# A nanobody against a MoaD family protein

A loop glutamate, surrounded by two arginines and a serine from the starting nanobody, was the most distinctive residue of this site. The target was a MoaD family protein from Methanomicrobiales.

Target sequence: MMITIRAFARFREILGSETTGEVPEGTTLAALIEEIARKNPKMKASLYDDDGTMRRYIILMQNKKRVNHSEVESIILNDGDEIALYPPVAGG

Starting nanobody: DVQLVESGGGLVQAGGSLRLSCAASGFTFSRYVEYWGRQAPGKGREWVSGISSRTGGTAYASSVKGRFTISRDNAKNTLYLQMNNLKPEDTALYYCARVDQDPGRPPKMYWGQGTQVTVSS

In silico complex, binder last:
Amino acid sequence: MMITIRAFARFREILGSETTGEVPEGTTLAALIEEIARKNPKMKASLYDDDGTMRRYIILMQNKKRVNHSEVESIILNDGDEIALYPPVAGG
Amino acid sequence: DVQLVESGGGLVQAGGSLRLSCAASGFTFSRYVEYWGRQAPGKGREWVSGISSRTGGTAYASSVKGRFTISRDNAKNTLYLQMNNLKPEDTALYYCARVDQDPGRPPKMYWGQGTQVTVSS
């Protein structure tokens, strides 16, 4: 199934503003984010703390609706989903 | 063999409630996510709610949050969906599914045949 990933601010500089990719049916939102981090060490450092937990202030959107970090493991992606990644606000 | 069997569907008036069940059998122990999906006539499949076997964490589609509750009885290996304040737009074939999340291989999906829910106005 096809997923669109949108990256903003510093993430855009690492990933580009928009990427469309294919993932297996049944892929969770958690698995998608883990795959992004696995493919790009700069994204891994930006998304996860040293202990492997997602950094608290990362903002995740699914189809323009905010997703809590506690939900990512339980959300199955739909074909055509748009996932947006926003980094923590620097200097904030 | 892996089997998922849904029950509890039916015809209900708007504002009413139904409780769906999904009995699971034939699974080997593994890391997985269980969920309810639905498909309205002429529309694609829509994920409704999920629960992780690892953490017990739940998530809901925004269209059903606050009205539907997913739960699981581990002793009976049965997944539930309590649907309250039903609306005509909730009319769909509801199916349960399980996705094996074994690291290092593609996810494997299993789903049932579904149970029909029809909400009249």
């Amino acid at each position: 199934m096809m997923i669109t990933i949108r990256a903003f601010a510093r993430f855009r500089e690492i990933l580009g503003s928009e990427t469309t990719g294919e993932v297996p049916e049944g892929t969770t939102l958690a698995a998608l984010i883990e795959e992004i981090a696995r493919k790009n060490p700069k994204m891994k450092a930006s998304l996860y703390d040293d202990d492997g937990t997602m950094r608290r202030y990362i903002i995740l959107m699914q189809n323009k609706k905010r997703v809590n970090h506690s939900e990512v493991e339980s959300i199955i992606l739909n074909d055509g989903d748009e996932i947006a990644l926003y980094p923590p606000v620097a200097g904030g | 063999d892996v089997q998922l069997v849904e029950s509890g569907g039916g015809l209900v008036q708007a504002g009413g409630s139904l409780r769906l069940s999904c009995a699971a059998s034939g699974f080997t122990f593994s890391r997985y996510v269980e969920y309810w999906g639905r498909q309205a006539p002429g529309k694609g499949r829509e994920w409704v709610s999920g629960i992780s076997s690892r953490t017990g964490g739940t998530a809901y589609a925004s269209s059903v949050k606050g009205r539907f509750t997913i739960s699981r009885d581990n002793a009976k290996n049965t997944l539930y969906l309590q649907m309250n304040n039903l609306k005509p737009e909730d009319t769909a074939l509801y199916y349960c599914a399980r996705v094996d999340q074994d690291p290092g291989r593609p996810p494997k999906m299993y789903w049932g045949q579904g149970t029909q829910v029809t909400v009249s106005s």

All structures and effects described here were computed, so they are plausible predictions that no measurement has confirmed. Numbering runs sequentially along each chain and follows no antibody scheme.

That glutamate, target E73, formed salt bridges with binder R31 and R54 and a hydrogen bond with binder S52. The nanobody's Y35, W47 and A59 covered the neighbouring target stretch S74 to I76, while CDR3 lay against a second target loop, P24 to G26. Each mutant was built on and compared with the reference, meaning the best design up to that point.

## 1. T55S

Binder T55, in CDR2, only grazed target E73. Replacing it with serine was predicted to be harmful, and the mutant could not be placed reliably on the target. Serine keeps the hydroxyl but lacks the methyl group, which may have helped shape the loop.

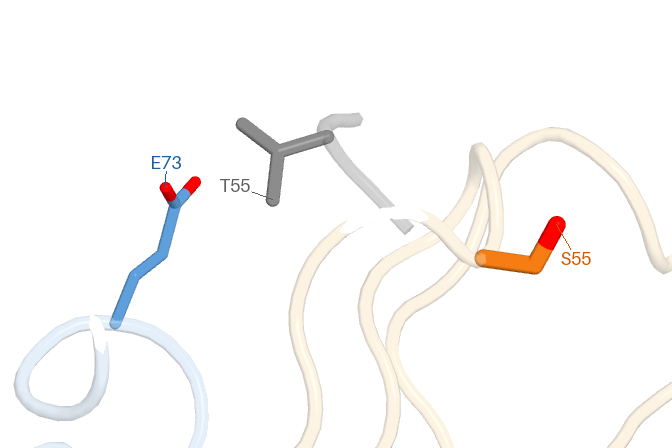
T55S is overlaid on the reference pose near target E73, with the old side chain in gray, the new one in orange and target residues in blue. Here and below, any dashes link polar atoms that lie close in one sampled model; the description keeps to bonds found in a majority of the models.

## 2. T55S/M109I

The same serine was combined with isoleucine at CDR3 position 109, where methionine rested against target E25 and G26. Predicted affinity decreased, and no dependable binding mode emerged. T55S had done the same alone, so the result said little about isoleucine.

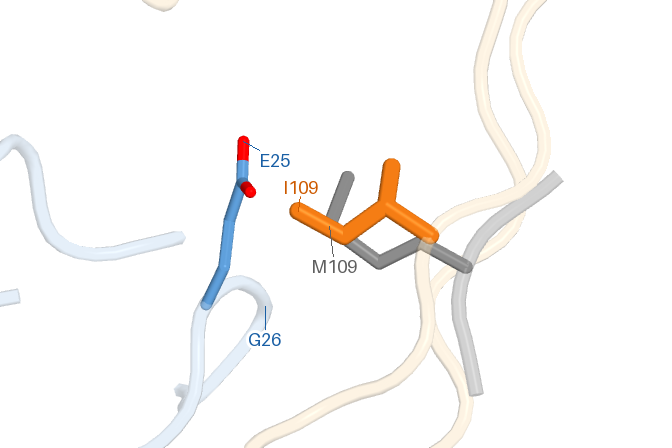
M109I is overlaid on the reference pose beside target E25 and G26.

## 3. P106R

Binder P106, in CDR3, had no consistent contact with the target. Arginine here was predicted to be helpful, and the mutant became the reference. R106 brushed target P24, and binder framework residue W111 now lay against target E25. With so little direct contact from the arginine, the benefit may have come from CDR3 settling differently without the proline.

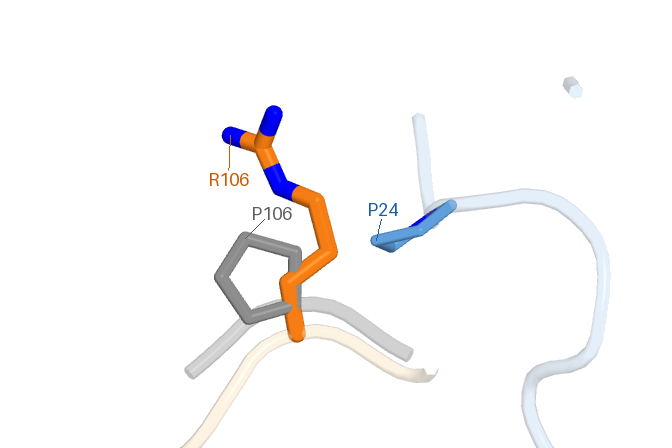
P106R is shown with target P24.

## 4. T55R/G57Q

Two CDR2 residues were enlarged: T55, at the edge of target E73, and G57, which made a backbone hydrogen bond to target S74. Predicted affinity decreased sharply, leaving the nanobody's position uncertain. Arginine might seem a good match for a nearby glutamate, but either long side chain could have crowded the turn.

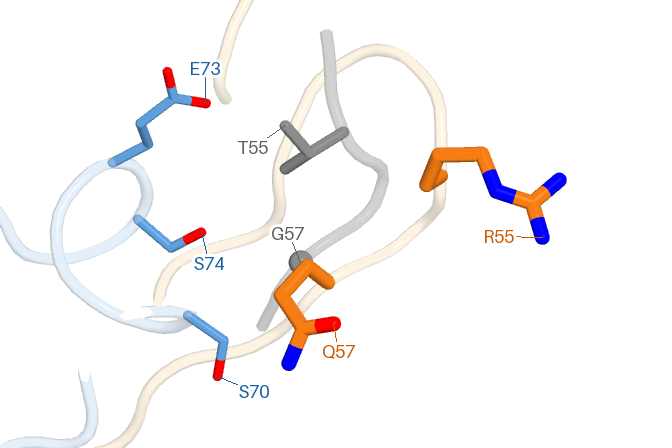
T55R/G57Q is overlaid on the reference pose near target S70, E73 and S74.

## 5. S52R/G57H

Arginine replaced binder S52, a hydrogen-bond partner of target E73, and histidine replaced binder G57 beside target S74. The pair was predicted to be very harmful. No convincing complex formed, perhaps because CDR2 sat too close to the target for this much added bulk.

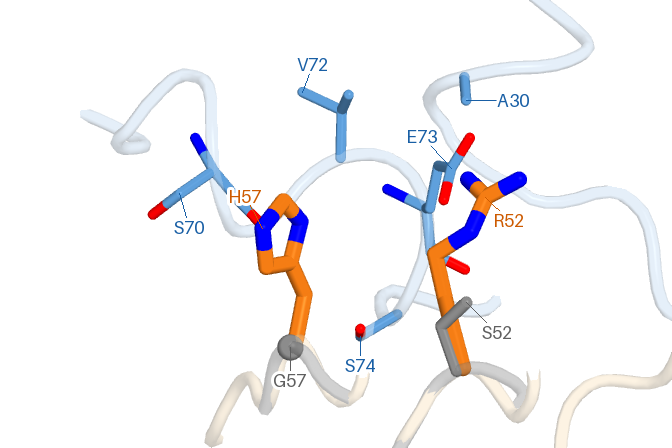
S52R/G57H is overlaid on the reference pose among target A30, S70, V72, E73 and S74.

## 6. S52E/M109W

Binder S52, next to target E73, became glutamate, while binder M109, against target E25 and G26, became tryptophan. A large decrease in predicted affinity followed, with no trustworthy placement. Repulsion from E73 and crowding by the indole ring were both plausible, and this mutant could not separate them.

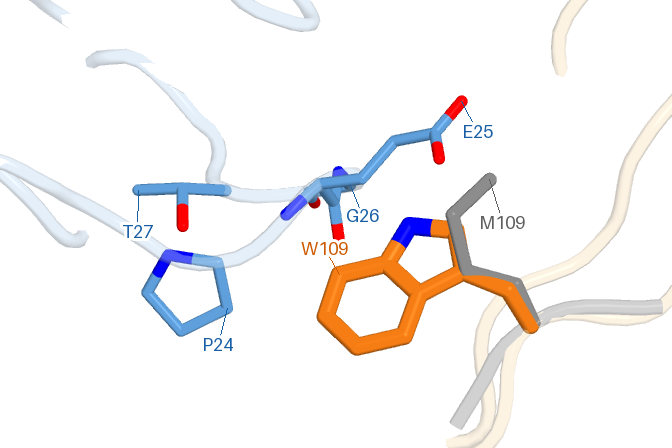
M109W is overlaid on the reference pose beside target P24 to T27.

## 7. M109E

Here binder M109 alone was changed, putting glutamate where methionine had met target E25 and G26. This was predicted to be strongly harmful, and the binding mode was unresolved. The likely cause was the exchange of a nonpolar contact for a negative charge beside the acidic E25.

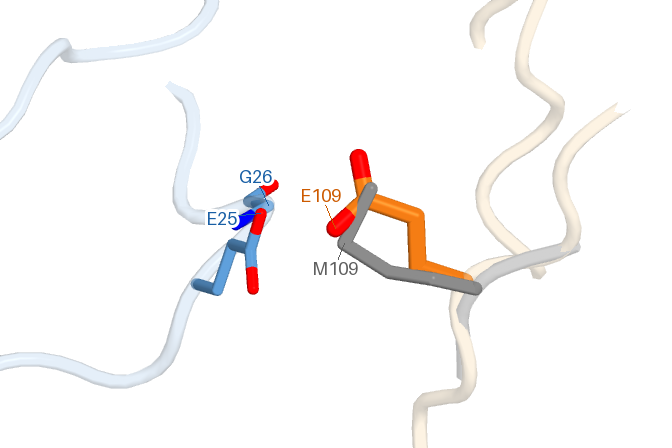
M109E is overlaid on the reference pose next to target E25 and G26.

## 8. A59T

Binder A59, in CDR2, nestled among target E71, S74 and I75. With threonine there, predicted affinity decreased steeply and the nanobody had no well-defined position. A space that suited a methyl group was probably too tight for a branched side chain.

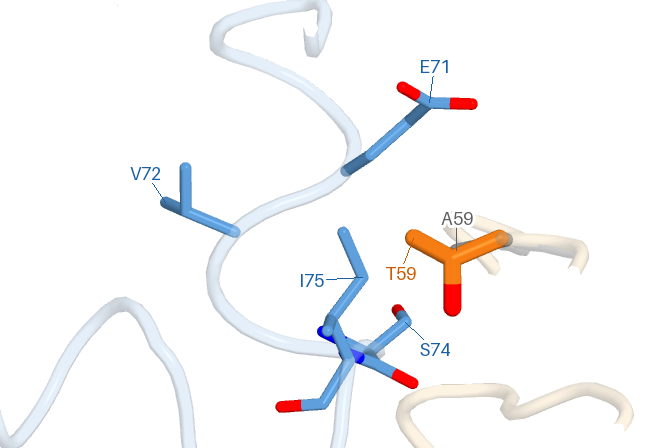
A59T is overlaid on the reference pose among target E71, V72, S74 and I75.

## 9. V33L/M109Q

Leucine replaced CDR1 residue V33, which lay against target S74, and glutamine replaced binder M109 at target E25 and G26. Together they were predicted to be harmful. L33 reached target I76 as well as S74, but Q109 only skimmed E25 and G26, and binder V99 lost its packing against G26. Looser CDR3 contact may have outweighed anything gained in CDR1.

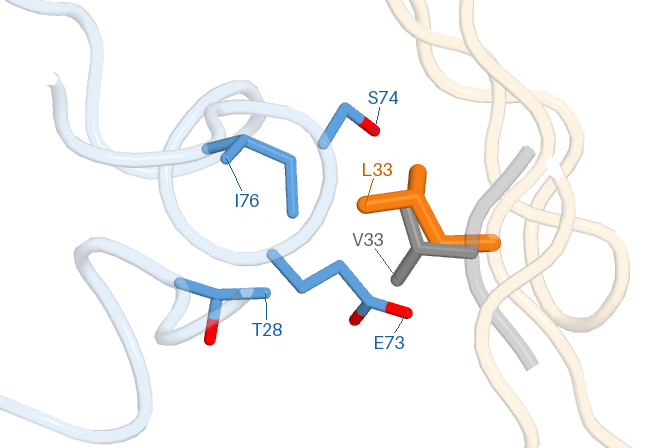
V33L is shown with target T28, E73, S74 and I76.

## 10. V99L

Binder V99, in CDR3, sat against target G26. Lengthening it to leucine decreased predicted affinity. L99 made only glancing contact with target G26 and T28, and binder M109 no longer packed against target E25. The longer side chain seemed to disturb the fit between the two loops.

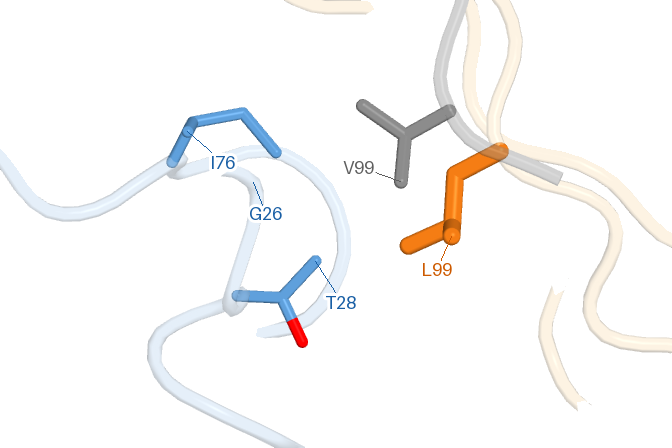
V99L is shown with target G26, T28 and I76.

## 11. P107W

Binder P107, in CDR3, rested on target P24 and G26. Tryptophan in its place was predicted to be harmful and gave no reliable complex. Proline's compact ring and constrained backbone probably matched this loop better than a broad aromatic group.

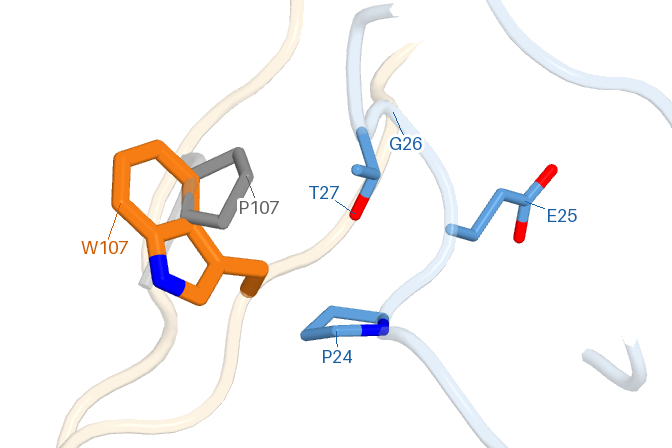
P107W is overlaid on the reference pose beside target P24 to T27.

## 12. G50Q/M109F

CDR2 residue G50, in faint contact with target S74, became glutamine, and binder M109, on target E25 and G26, became phenylalanine. Predicted affinity decreased greatly, and the arrangement of the complex was uncertain. Either substitution could have added more volume than its site could hold.

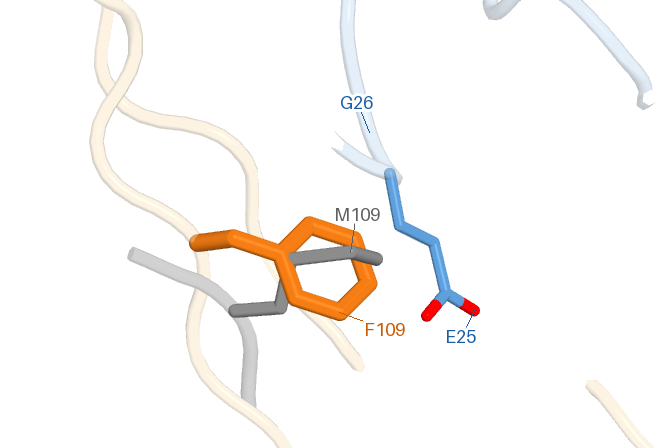
M109F is shown with target E25 and G26.

## 13. G50H/T55Y

Rings were introduced at binder G50 and T55, which lightly touched target S74 and E73, respectively. The combination was predicted to be very harmful, with no clear binding mode. A light contact need not mean spare room, and either ring may have pushed CDR2 away from the target.

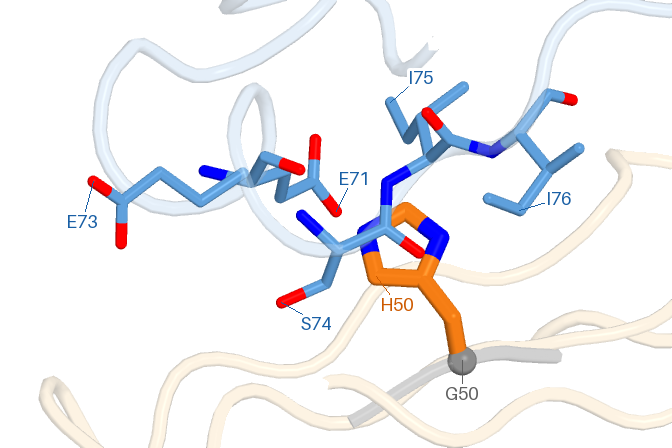
G50H is overlaid on the reference pose near target E71 and E73 to I76.

## 14. D102R/M109I

In CDR3, arginine replaced D102, which had no stable target contact, and isoleucine replaced M109 at target E25 and G26. Predicted affinity increased, and both substitutions joined P106R in the reference.

I109 kept methionine's contacts, R102 found no steady partner, and binder S62 lost its contact with target K65. These contacts did not explain the gain. Isoleucine is less flexible than methionine, and the charge reversal may have suited an acidic site, but neither substitution could be credited alone.

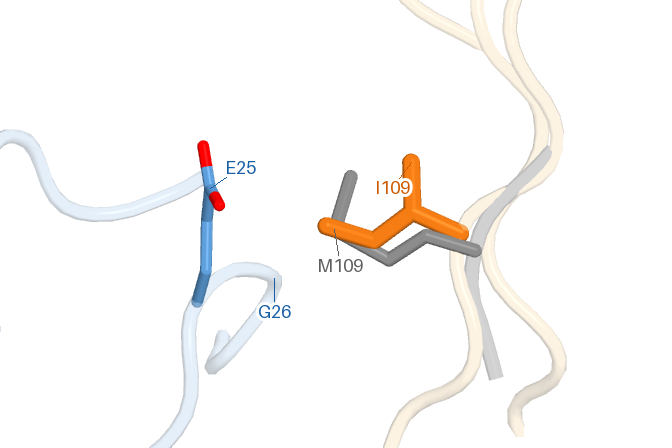
M109I is shown with target E25 and G26.

## 15. T55S

Serine was tried again at binder T55, which still just reached target E73 in the updated reference. This time it was predicted to be strongly harmful, and again no secure placement emerged. The repeated loss suggested that threonine supported the conformation of CDR2, since its target contact was so slight.

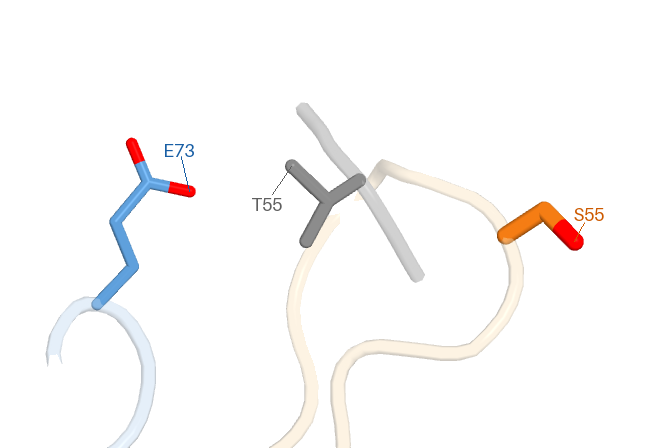
T55S is overlaid on the reference pose beside target E73.

## 16. V33L/Q101N

Binder V33, now in marginal contact with target T28, E73, S74 and I76, became leucine. CDR3 residue Q101, which grazed target G26 and T28, was shortened to asparagine. The decrease in predicted affinity was large.

L33 pressed against S74 and I76, N101 retained only a light touch on T28, and binder S62 regained target K65. The contacts offered no clear reason for so large a loss, and either substitution could have been responsible.

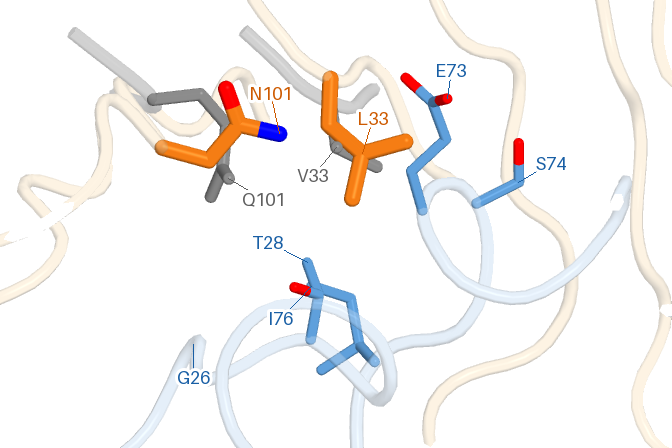
V33L/Q101N is shown with target G26, T28, E73, S74 and I76.

## 17. S52N

In this reference, binder S52 made a backbone hydrogen bond to target S74. Asparagine was predicted to be helpful and was carried forward. N52 hydrogen-bonded to the backbone of target E73 and also lay against that residue. A short, neutral amide probably reached the main chain without the length or charge of the arginine and glutamate tried earlier in pairs.

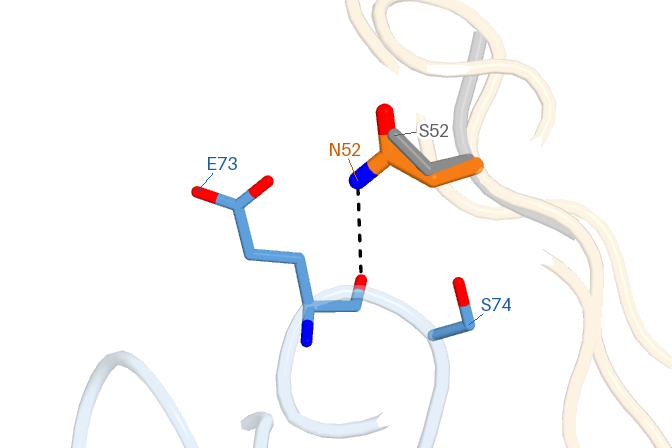
S52N is shown with target E73 and S74.

## 18. V33I

Binder V33 now rested against target I76, and isoleucine enlarged it by a single carbon. Predicted affinity decreased sharply. I33 still met I76, but binder N52 lost its packing against target E73, suggesting that the extra bulk had disturbed the neighbouring CDR2 contact.

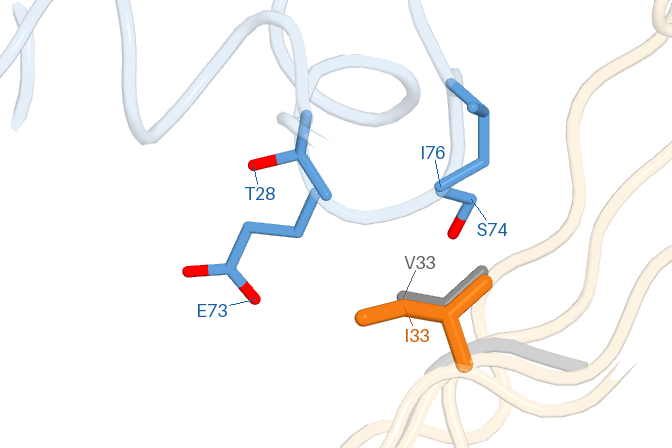
V33I is shown with target T28, E73, S74 and I76.

## 19. I109L

Binder I109, against target E25 and G26, was exchanged for its isomer leucine. The substitution was predicted to be very harmful. L109 kept E25 but lost G26, and binder P107 no longer packed against target P24 or G26, although binder S62 gained contact with target K65. Moving the branch point apparently unseated this part of CDR3.

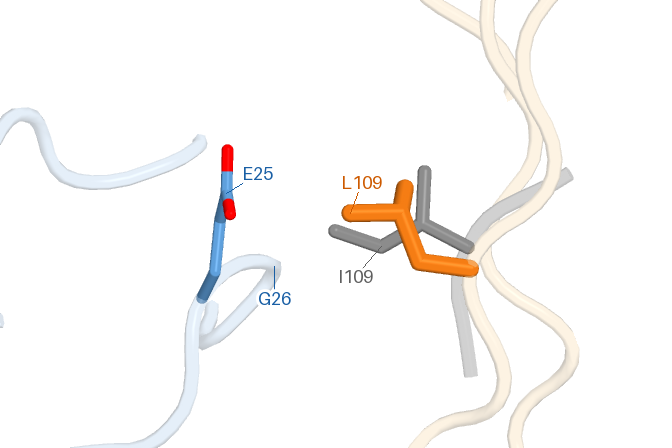
I109L is shown with target E25 and G26.

## The final design

The best design was mutant 17, carrying S52N/D102R/P106R/M109I. Its predicted affinity was far higher than that of the starting nanobody, and its interface was modelled with moderate confidence.

Final nanobody: DVQLVESGGGLVQAGGSLRLSCAASGFTFSRYVEYWGRQAPGKGREWVSGINSRTGGTAYASSVKGRFTISRDNAKNTLYLQMNNLKPEDTALYYCARVDQRPGRRPKIYWGQGTQVTVSS

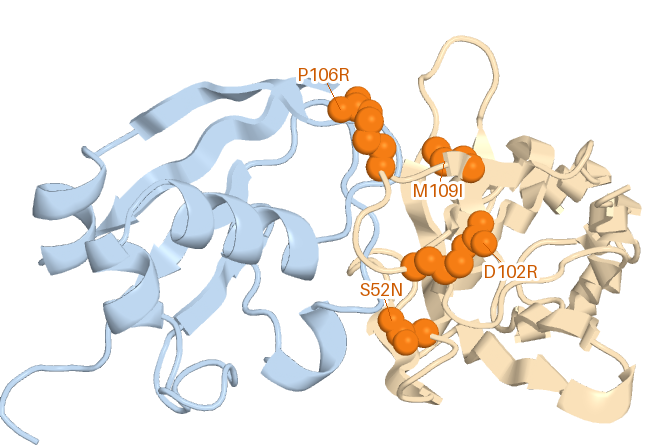
The final complex is shown with the target in pale blue, the binder in pale orange and the side chains that differ from the start as orange spheres.

## What the predictions favored

Along the target stretch from E71 to N78, the predictions favored nonpolar cover edged with polar contacts. Binder V33, Y35 and W47 covered target I76, with W47 also meeting I75 and making a backbone hydrogen bond to N78. Binder R54 and K65 formed salt bridges with target E73 and E71, respectively. CDR2 did best with a short neutral amide at 52, threonine at 55 and small residues at 50, 57 and 59, although the glycines were only changed in paired substitutions.

At the target loop from P24 to G26, the predictions favored compact nonpolar side chains: binder V99, P107 and I109. Binder R45 paired with target E25, and binder W111 lay against it. Arginines at binder positions 102 and 106 suited the periphery, though only P106R was tested alone.

The predictions argued against acid beside target E25, extra bulk at binder positions 33, 59, 99 and 107, and serine at binder position 55. Shape appeared to matter as much as chemical class, since even V33I and I109L caused large decreases in predicted affinity.